# Shaping a minibinder against a DUF1830 protein

The binder covers a surface where strands, a loop and a long helix of the target lie together, presenting aromatic and aliphatic side chains among polar ones. The target is a DUF1830 domain-containing protein from Mastigocoleus, and the binder is a helical protein of 89 residues.

Target sequence: MTQKFQAGQIVYLQEGDTRLYAEVIQVVASRQLCWVRPLFLEVKSGDEEPQITGLQEAFDLLWSISLFYPALDVEVINSICQISQEGSKSEMTPSICKQKLNEFIHRVWQSQKNANLSDEK

Starting binder: SREAREAFVKLLEDPDFDKIFIKKLKEQIKKGKFTPEVLDEFFGFNEYEKEIFELLKKIEGMSEEEAQKLYRENPFAFAQFILYLFLAQ

Predicted starting complex, target first:
Amino acid sequence: MTQKFQAGQIVYLQEGDTRLYAEVIQVVASRQLCWVRPLFLEVKSGDEEPQITGLQEAFDLLWSISLFYPALDVEVINSICQISQEGSKSEMTPSICKQKLNEFIHRVWQSQKNANLSDEK
Amino acid sequence: SREAREAFVKLLEDPDFDKIFIKKLKEQIKKGKFTPEVLDEFFGFNEYEKEIFELLKKIEGMSEEEAQKLYRENPFAFAQFILYLFLAQ
Repeated sequence: MTQKFQAGQIVYLQEGDTRLYAEVIQVVASRQLCWVRPLFLEVKSGDEEPQITGLQEAFDLLWSISLFYPALDVEVINSICQISQEGSKSEMTPSICKQKLNEFIHRVWQSQKNANLSDEK
Repeated sequence: SREAREAFVKLLEDPDFDKIFIKKLKEQIKKGKFTPEVLDEFFGFNEYEKEIFELLKKIEGMSEEEAQKLYRENPFAFAQFILYLFLAQ
């Protein structure tokens, strides 16, 4: 059967206009969980260029494996290059990056709660 | 640490993980470990603290079996608590 993910693979989770890209640390197949380490957020607004937020020192996530999709290599390479070029800028402090990640996590949490409720039909 | 990661993965593979997790979660709730500072720092729930506190209070009032069922039906809502309890502490 198709292996979902391998350790070291880059995956993403999308909620609304935002994608969280992360590295797989380990798949826990018995629990259908994927342990990932956040790498960056990508927000595609009405503008042409997506906004990329690097997530150094972010906490790992342990979420359902079904939430993730494989990332294309070009998506990851371009974004990591952009983060490296922007790493010296002071406007993206670790505190601001963490706040953006936590806001994303909460939006995903809310959407999963609502999805469970809508299963009532 | 590496030792903590290996222990954590072994725990997640345990068939009784749900019981172990919910028991520990309820103990930590009773001990007041989920302060506003922890929720803000680890979970980023500042705007949603009321919702999170209501969930924690609900879990505290449930039996372990009821809380295990809630976890199995809503795994995403509990996921960050797993990391906090077993890896981040």

All structures and outcomes here are computed, not measured.

Each step makes several swaps in the template, the best design so far, and is compared with it. Swaps always concern the binder; residues with three-letter names belong to the target unless marked as the binder's.

## Step 1

What does E47Y/P75F/A79S do? Positions 47 (helix 4) and 75 (helix 6) have no steady contacts, while 79 grazes Leu62 and Trp63.

Prediction: Affinity rises, and this design becomes the template. The phenylalanine packs on Leu33, the serine hydrogen-bonds to the Leu62 backbone, and the tyrosine brushes Asn102. Helix 6 probably gains anchorage, though no swap is tested alone.

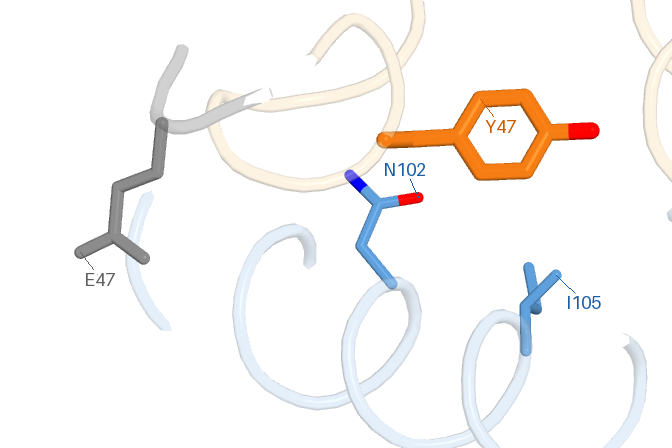
E47Y near Asn102 and Ile105, with the old binder overlaid on the new pose; old side chains are gray, new ones orange and target residues blue. The close-ups each come from a single predicted structure, whose polar contacts are dashed; some don't hold up in repeat predictions, and the text doesn't count them.

## Step 2

How does L12Y/E41W/F75Y fare? Position 12, in helix 1, touches Val28, Leu62 and, through its backbone, Arg31. The backbone at 41 bonds to Lys98, and 75 meets Leu33.

Prediction: The modelled interface deteriorates sharply. The tyrosine at 12 adds packing on Arg31 and Leu33, but the Lys98 bond goes, as do bonds to Asn102 and Asp60. The larger rings may disturb the fit.

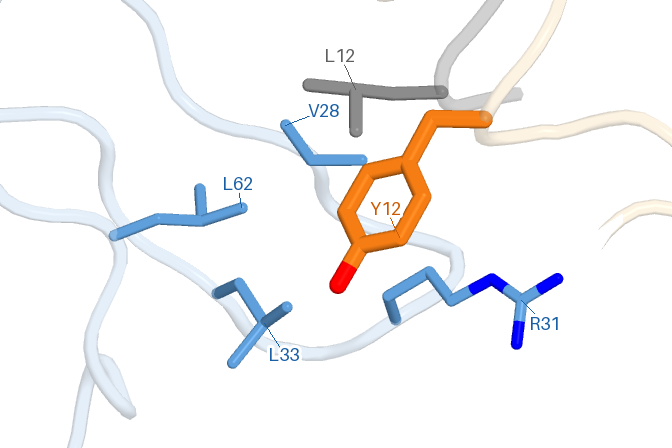
L12Y beside Val28, Arg31, Leu33 and Leu62.

## Step 3

What follows from F8Y/V9T/L55F/I82V? The old side chains rest on Trp35, Gln26, Trp109 and Leu62, respectively.

Prediction: This is a poorer predicted binder. Positions 8 and 82 keep their partners, but 9 loosens and 55 leaves Trp109. Lost salt bridges to Arg31 and Lys113 may add to the cost.

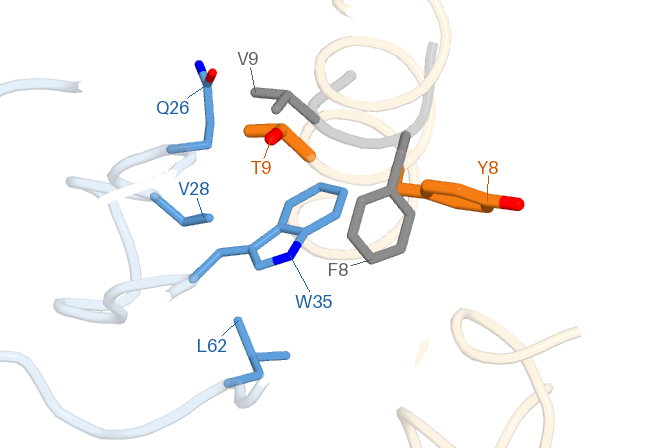
V9T and F8Y with Gln26, Val28, Trp35 and Leu62.

## Step 4

What about L12V/L55F? The first leucine packs against Val28 and Leu62, the second against Trp109.

Prediction: Affinity falls. Valine keeps only the backbone bond to Arg31, and phenylalanine again misses Trp109. Leucine's length and shape seem to suit both sites.

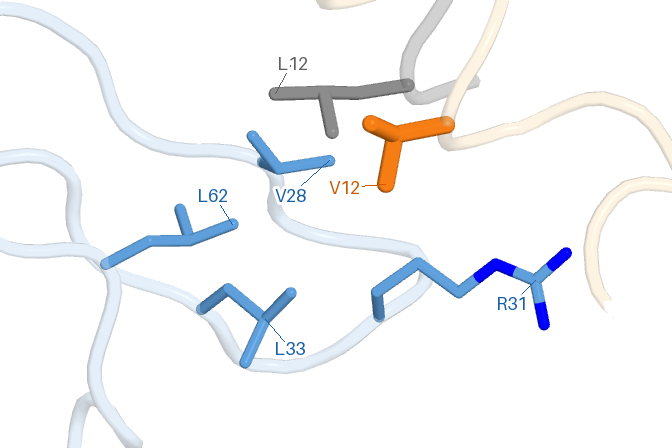
L12V near Val28, Arg31, Leu33 and Leu62.

## Step 5

Where does R5F/F75W lead? The arginine in helix 1 lies on Trp35, and the phenylalanine on Leu33.

Prediction: The modelled interface is about as good as before. Position 5 also reaches Ile25 and Gln26, and the tryptophan adds Leu62. Losing the backbone-directed bonds from binder Ser79 and Gln80 may offset these gains.

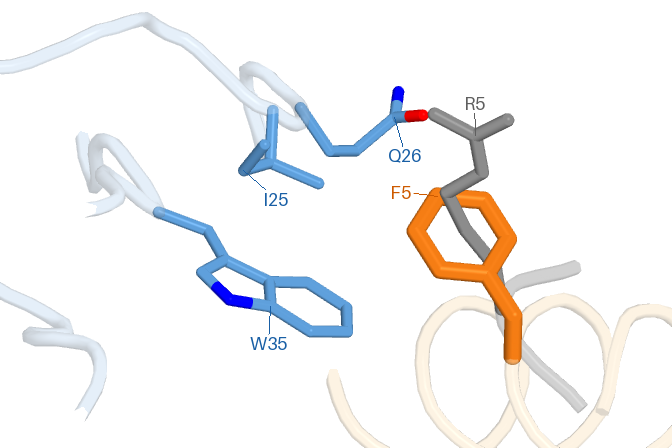
R5F with Ile25, Gln26 and Trp35.

## Step 6

How does R5E/E13S/F75M compare? Positions 5 and 75 touch Trp35 and Leu33, while 13 skims Val28 and Ser30.

Prediction: Affinity holds level. Glutamate still lies on Trp35, methionine still meets Leu33, and serine makes only light contact. The charge at position 5 appears to matter little.

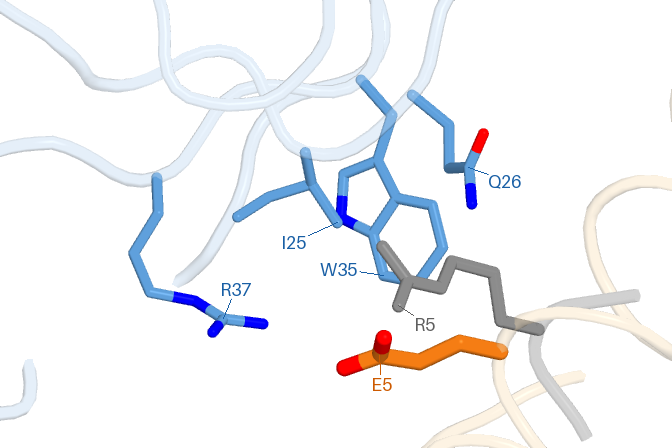
R5E near Ile25, Gln26, Trp35 and Arg37.

## Step 7

What comes of N46A/I52M/F76G/S79A? Position 46 grazes Asn102, 52 touches Trp109 and 79 bonds to Leu62. The ring at 76 contacts Trp63, Leu67, Val108, Trp109 and Gln112.

Prediction: Little changes in predicted affinity. Yet 76 loses nearly all its packing, 52 disengages and 79 gives up its bond. New contacts from binder Glu13 might compensate, but hardly explain the result.

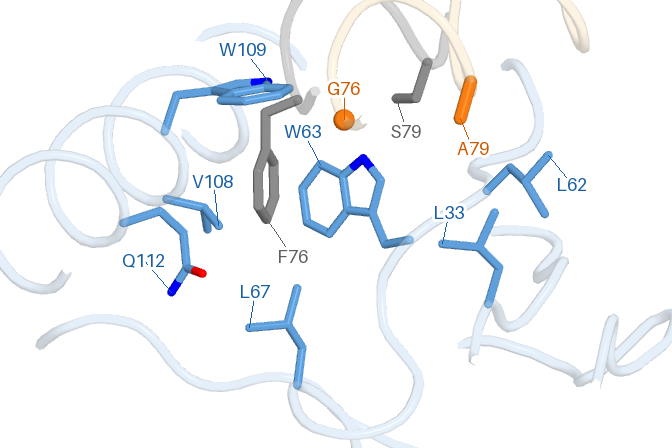
F76G and S79A with Leu62, Trp63, Val108 and Trp109.

## Step 8

What does F76E/S79A do? It replaces that same ring by Trp63 and Trp109, and the serine bonded to Leu62.

Prediction: This is a comparable predicted binder. The pose shifts, with glutamate on Trp109 and alanine on Leu62. Despite its many neighbours, the ring at 76 looks dispensable.

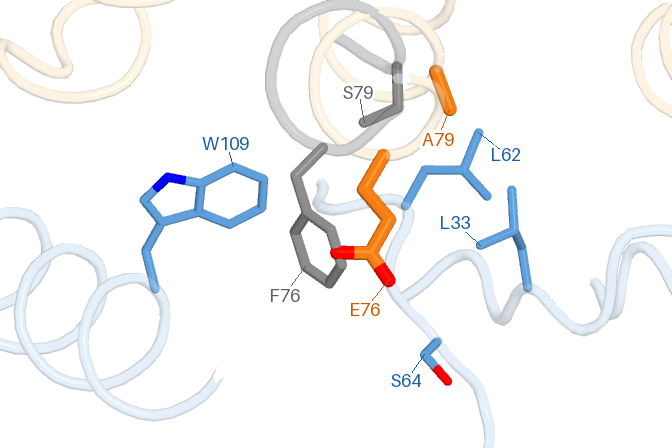
F76E and S79A near Leu33, Leu62, Ser64 and Trp109, with the old binder overlaid on the new pose.

## Step 9

How does F8M/F42W/N74D/A77V fare? Position 8 packs on Trp35 and 77 on Trp109. Position 42 brushes Phe59 and Lys98, and loop position 74 brushes Trp109.

Prediction: The modelled interface neither improves nor deteriorates. Methionine and valine keep the existing partners, while the tryptophan stays marginal. Aspartate gains a hydrogen bond to Trp109, perhaps balanced by lost packing at 55.

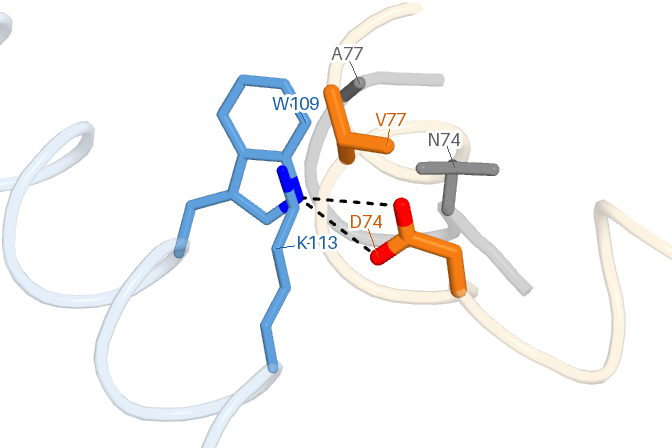
N74D and A77V beside Trp109 and Lys113.

## Step 10

What follows from E13D/D16N/D18G/F43T? Position 13 skims Val28 and Ser30, and 16 has no steady partner. The aspartate at 18 pairs with Arg31, and the backbone at 43 bonds to Asn102.

Prediction: Affinity falls steeply. The pose moves and, although 13 now bonds to Ser30, both the salt bridge and the Asn102 bond vanish. These were probably anchors, and glycine may also weaken helix 2.

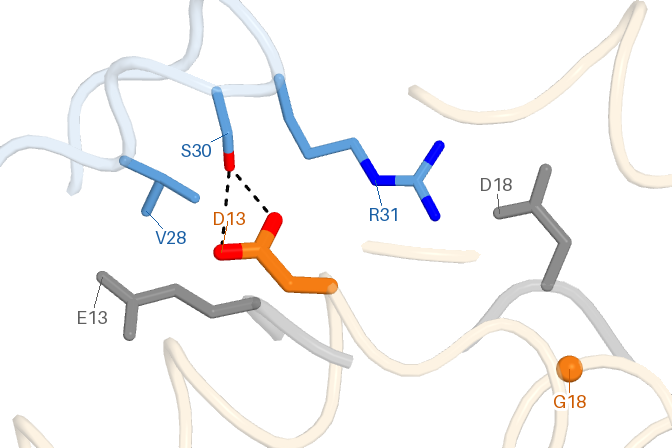
E13D and D18G with Val28, Ser30 and Arg31.

## Step 11

What about L55I/F75M/Q80Y? Positions 55 and 75 rest on Trp109 and Leu33. The glutamine in helix 6 packs on Phe59 and bonds to the Asp60 backbone.

Prediction: The modelled interface deteriorates. Isoleucine retains Trp109, methionine loosens from Leu33, and tyrosine trades the Asp60 bond for packing on Ile105. That bond also disappears in neutral steps, so it is unlikely to be the whole explanation.

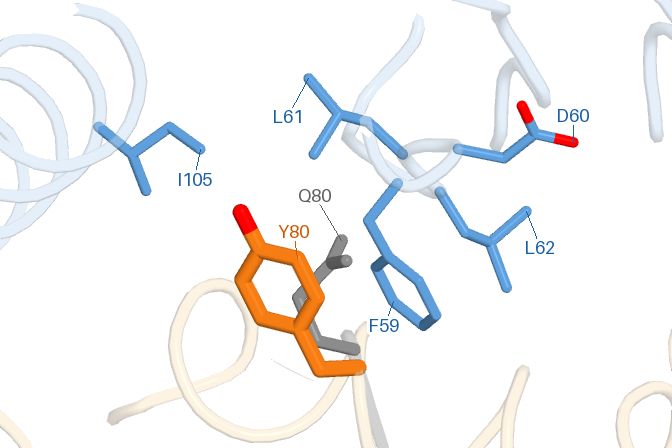
Q80Y among Phe59, Asp60, Leu61, Leu62 and Ile105.

## Step 12

Where does F8Y/D14T/F42N/E51R lead? Position 8 touches Trp35, the backbone at 14 bonds to Arg31, and 42 grazes Phe59 and Lys98. The glutamate at 51 lies on Trp109, bonds to His106 and Gln110, and pairs with Lys113.

Prediction: This is a much poorer predicted binder. Arginine keeps only the Trp109 packing, while the other sites change little. A broken polar network and positive charge near Lys113 are the likeliest causes.

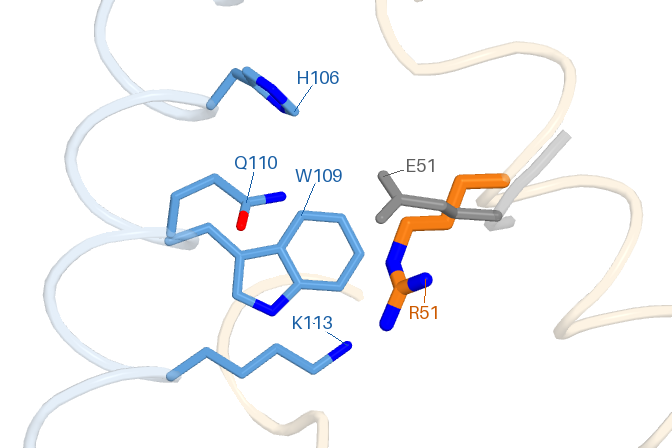
E51R with His106, Trp109, Gln110 and Lys113.

## Step 13

How does E13D/F75L/L83A compare? Position 13 lightly meets Val28 and Ser30, 75 covers Leu33, and 83 lies along Asp60, Leu61 and Leu62.

Prediction: Affinity falls. Aspartate bonds to Ser30, but 75 loses Leu33 and alanine scarcely reaches Leu62. Helix 6 probably buries too little nonpolar surface.

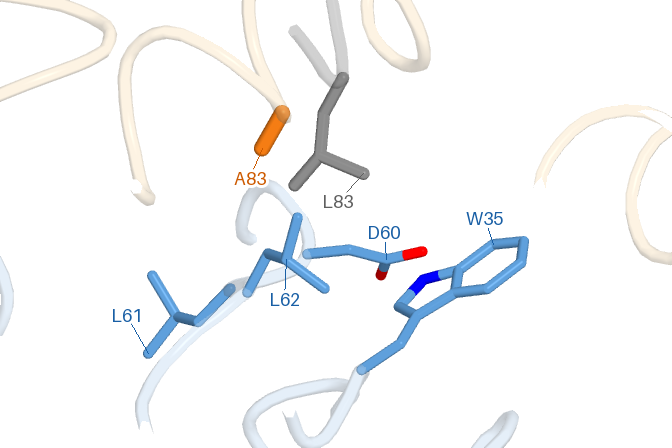
L83A near Trp35, Asp60, Leu61 and Leu62.

## Step 14

What comes of F17T/F45H? The ring in helix 2 packs on Arg31, and the one in the loop brushes Asn102.

Prediction: The result is a poorer predicted binder. Threonine hardly reaches Arg31, while histidine settles on Gln99. Reduced cover for Arg31, and a lost bond from binder Gly44 to Asn102, may both contribute.

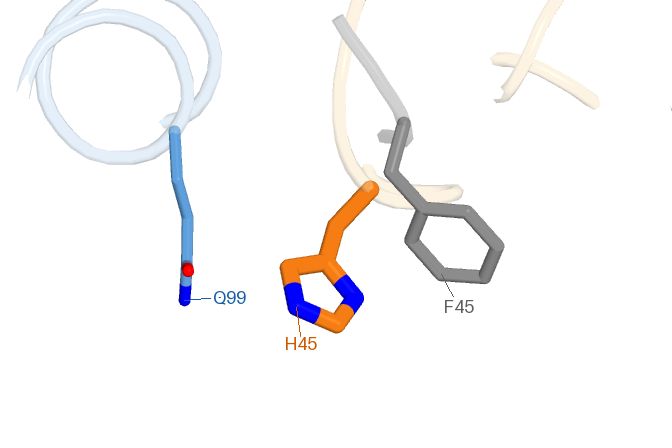
F45H beside Gln99.

## Step 15

What does N46G/F76I do? The loop asparagine grazes Asn102, and the phenylalanine spans Trp63, Leu67, Val108, Trp109 and Gln112.

Prediction: The modelled interface improves, making this the template. Isoleucine keeps Trp63, Val108 and Trp109, and binder Asn74 gains a bond to Trp109. Glycine has no steady contact but may relax the loop, so either swap could be responsible.

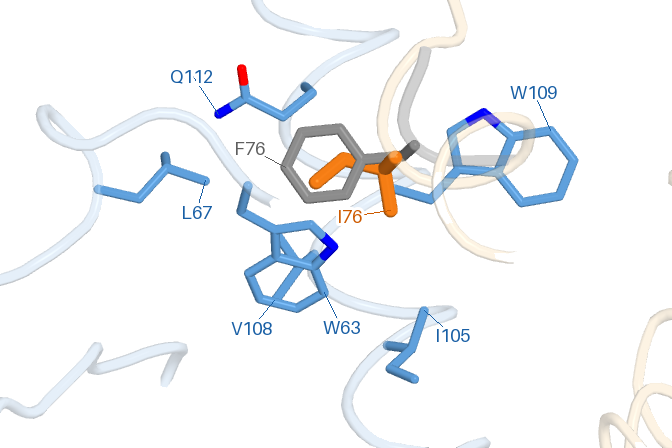
F76I among Trp63, Leu67, Val108, Trp109 and Gln112.

## Step 16

How does Y48F/F86Y fare? The tyrosine in helix 4 bonds to Asn102 and packs on it, His106 and Trp109. Position 86 has no steady partner.

Prediction: Affinity is essentially unchanged. Phenylalanine keeps the packing without the bond, and 86 stays uninvolved. The hydroxyl at 48 seems unnecessary.

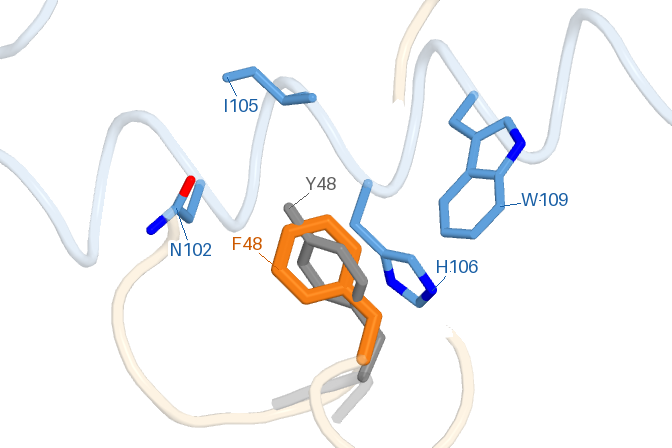
Y48F with Asn102, Ile105, His106 and Trp109.

## Step 17

What follows from F42L/F45E/Y47E/Y48F? Positions 42 and 45 brush Lys98 and Asn102, respectively. Position 47 touches His106, while 48 engages Asn102, His106 and Trp109.

Prediction: Affinity rises, and all four swaps enter the template, restoring the original glutamate at 47. The backbones at 47 and 48 now bond to Asn102, and 48 reaches Ile105. Since Y48F gave no gain alongside F86Y, the other swaps probably help seat this loop and helix.

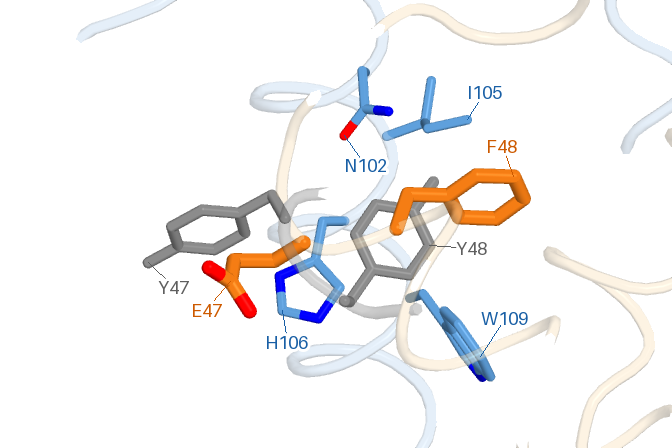
Y48F and Y47E beside Asn102, Ile105, His106 and Trp109.

## Step 18

What about F48Y/N74A? The phenylalanine packs on Ile105, His106 and Trp109, with its backbone bonded to Asn102. The asparagine both packs on and bonds to Trp109.

Prediction: The modelled interface deteriorates badly. Tyrosine retains the contacts at 48, but alanine gives up the Trp109 bond, and backbone bonds from 47 and 76 also go. N74A is the stronger suspect, though the hydroxyl could matter in the altered loop.

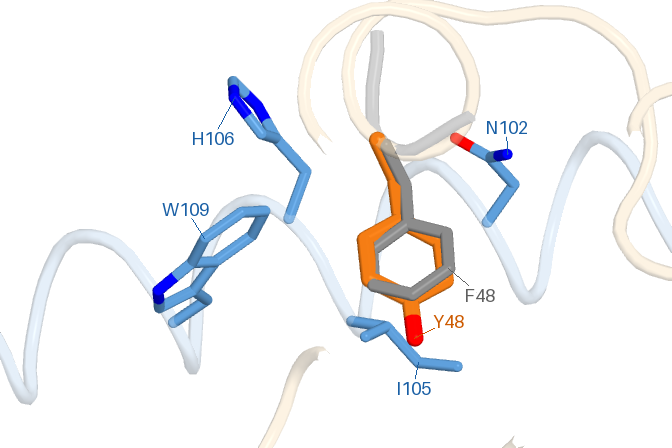
F48Y with Asn102, Ile105, His106 and Trp109.

## Step 19

Where does L11A/E27K/F43Y/Q80R lead? Positions 11 and 27 have no steady contacts. Both 43 and 80 pack on Phe59, with 43 bonding to Asn102 and 80 to Asp60.

Prediction: Affinity falls. Tyrosine leaves Phe59, and arginine exchanges Asp60 for Asn102. Backbone bonds from 44 and 47 to Asn102 disappear, suggesting a disturbed loop.

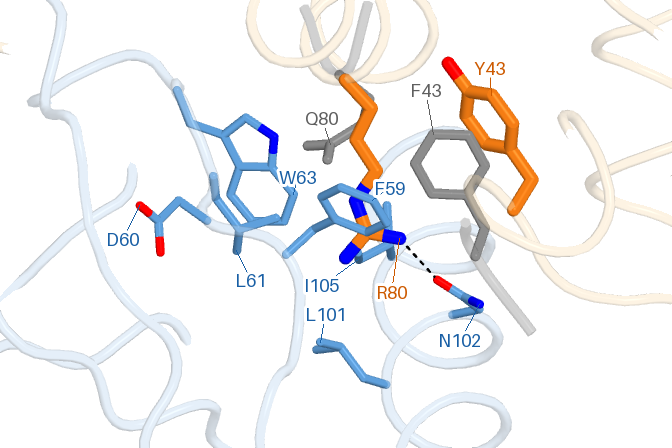
Q80R and F43Y near Phe59, Asp60, Asn102 and Ile105.

## The final design

The best design comes from step 17. It is a far better predicted binder than the start, with a confidently modelled interface, and carries F42L/F45E/N46G/Y48F/P75F/F76I/A79S.

Final binder: SREAREAFVKLLEDPDFDKIFIKKLKEQIKKGKFTPEVLDELFGEGEFEKEIFELLKKIEGMSEEEAQKLYRENFIAFSQFILYLFLAQ

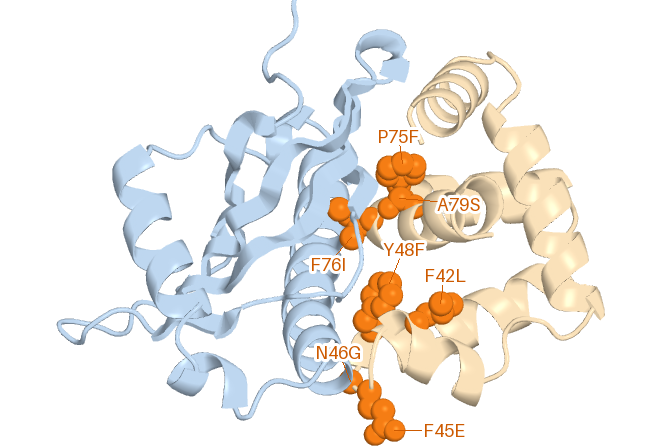
The final complex, with the target pale blue, the binder pale orange and side chains that differ from the start as orange spheres.

## What this target wants

Most of these preferences are inferred from grouped swaps. On the strands, the predictions favor nonpolar cover: binder Leu12 on Val28 and Leu62, Phe75 of the binder on Leu33, and binder Leu83 along Asp60 to Leu62. Arg31 suits an acidic partner at position 18, while position 5 is tolerant.

On the target's helix, they favor surrounding Trp109 with a ring at 48, aliphatic side chains at 52, 55 and 76, and a hydrogen-bonding side chain at 74. Glutamate at 51 complements His106, Gln110 and Lys113. Asn102 is held largely by the binder backbone from 43 to 48.

The predictions disfavor combinations that reverse the charge at 51, strip the side chains at 18, 74 or 83, resize the leucine at 12, or put phenylalanine at 55. Extra bulk and extra contacts do not reliably raise predicted affinity.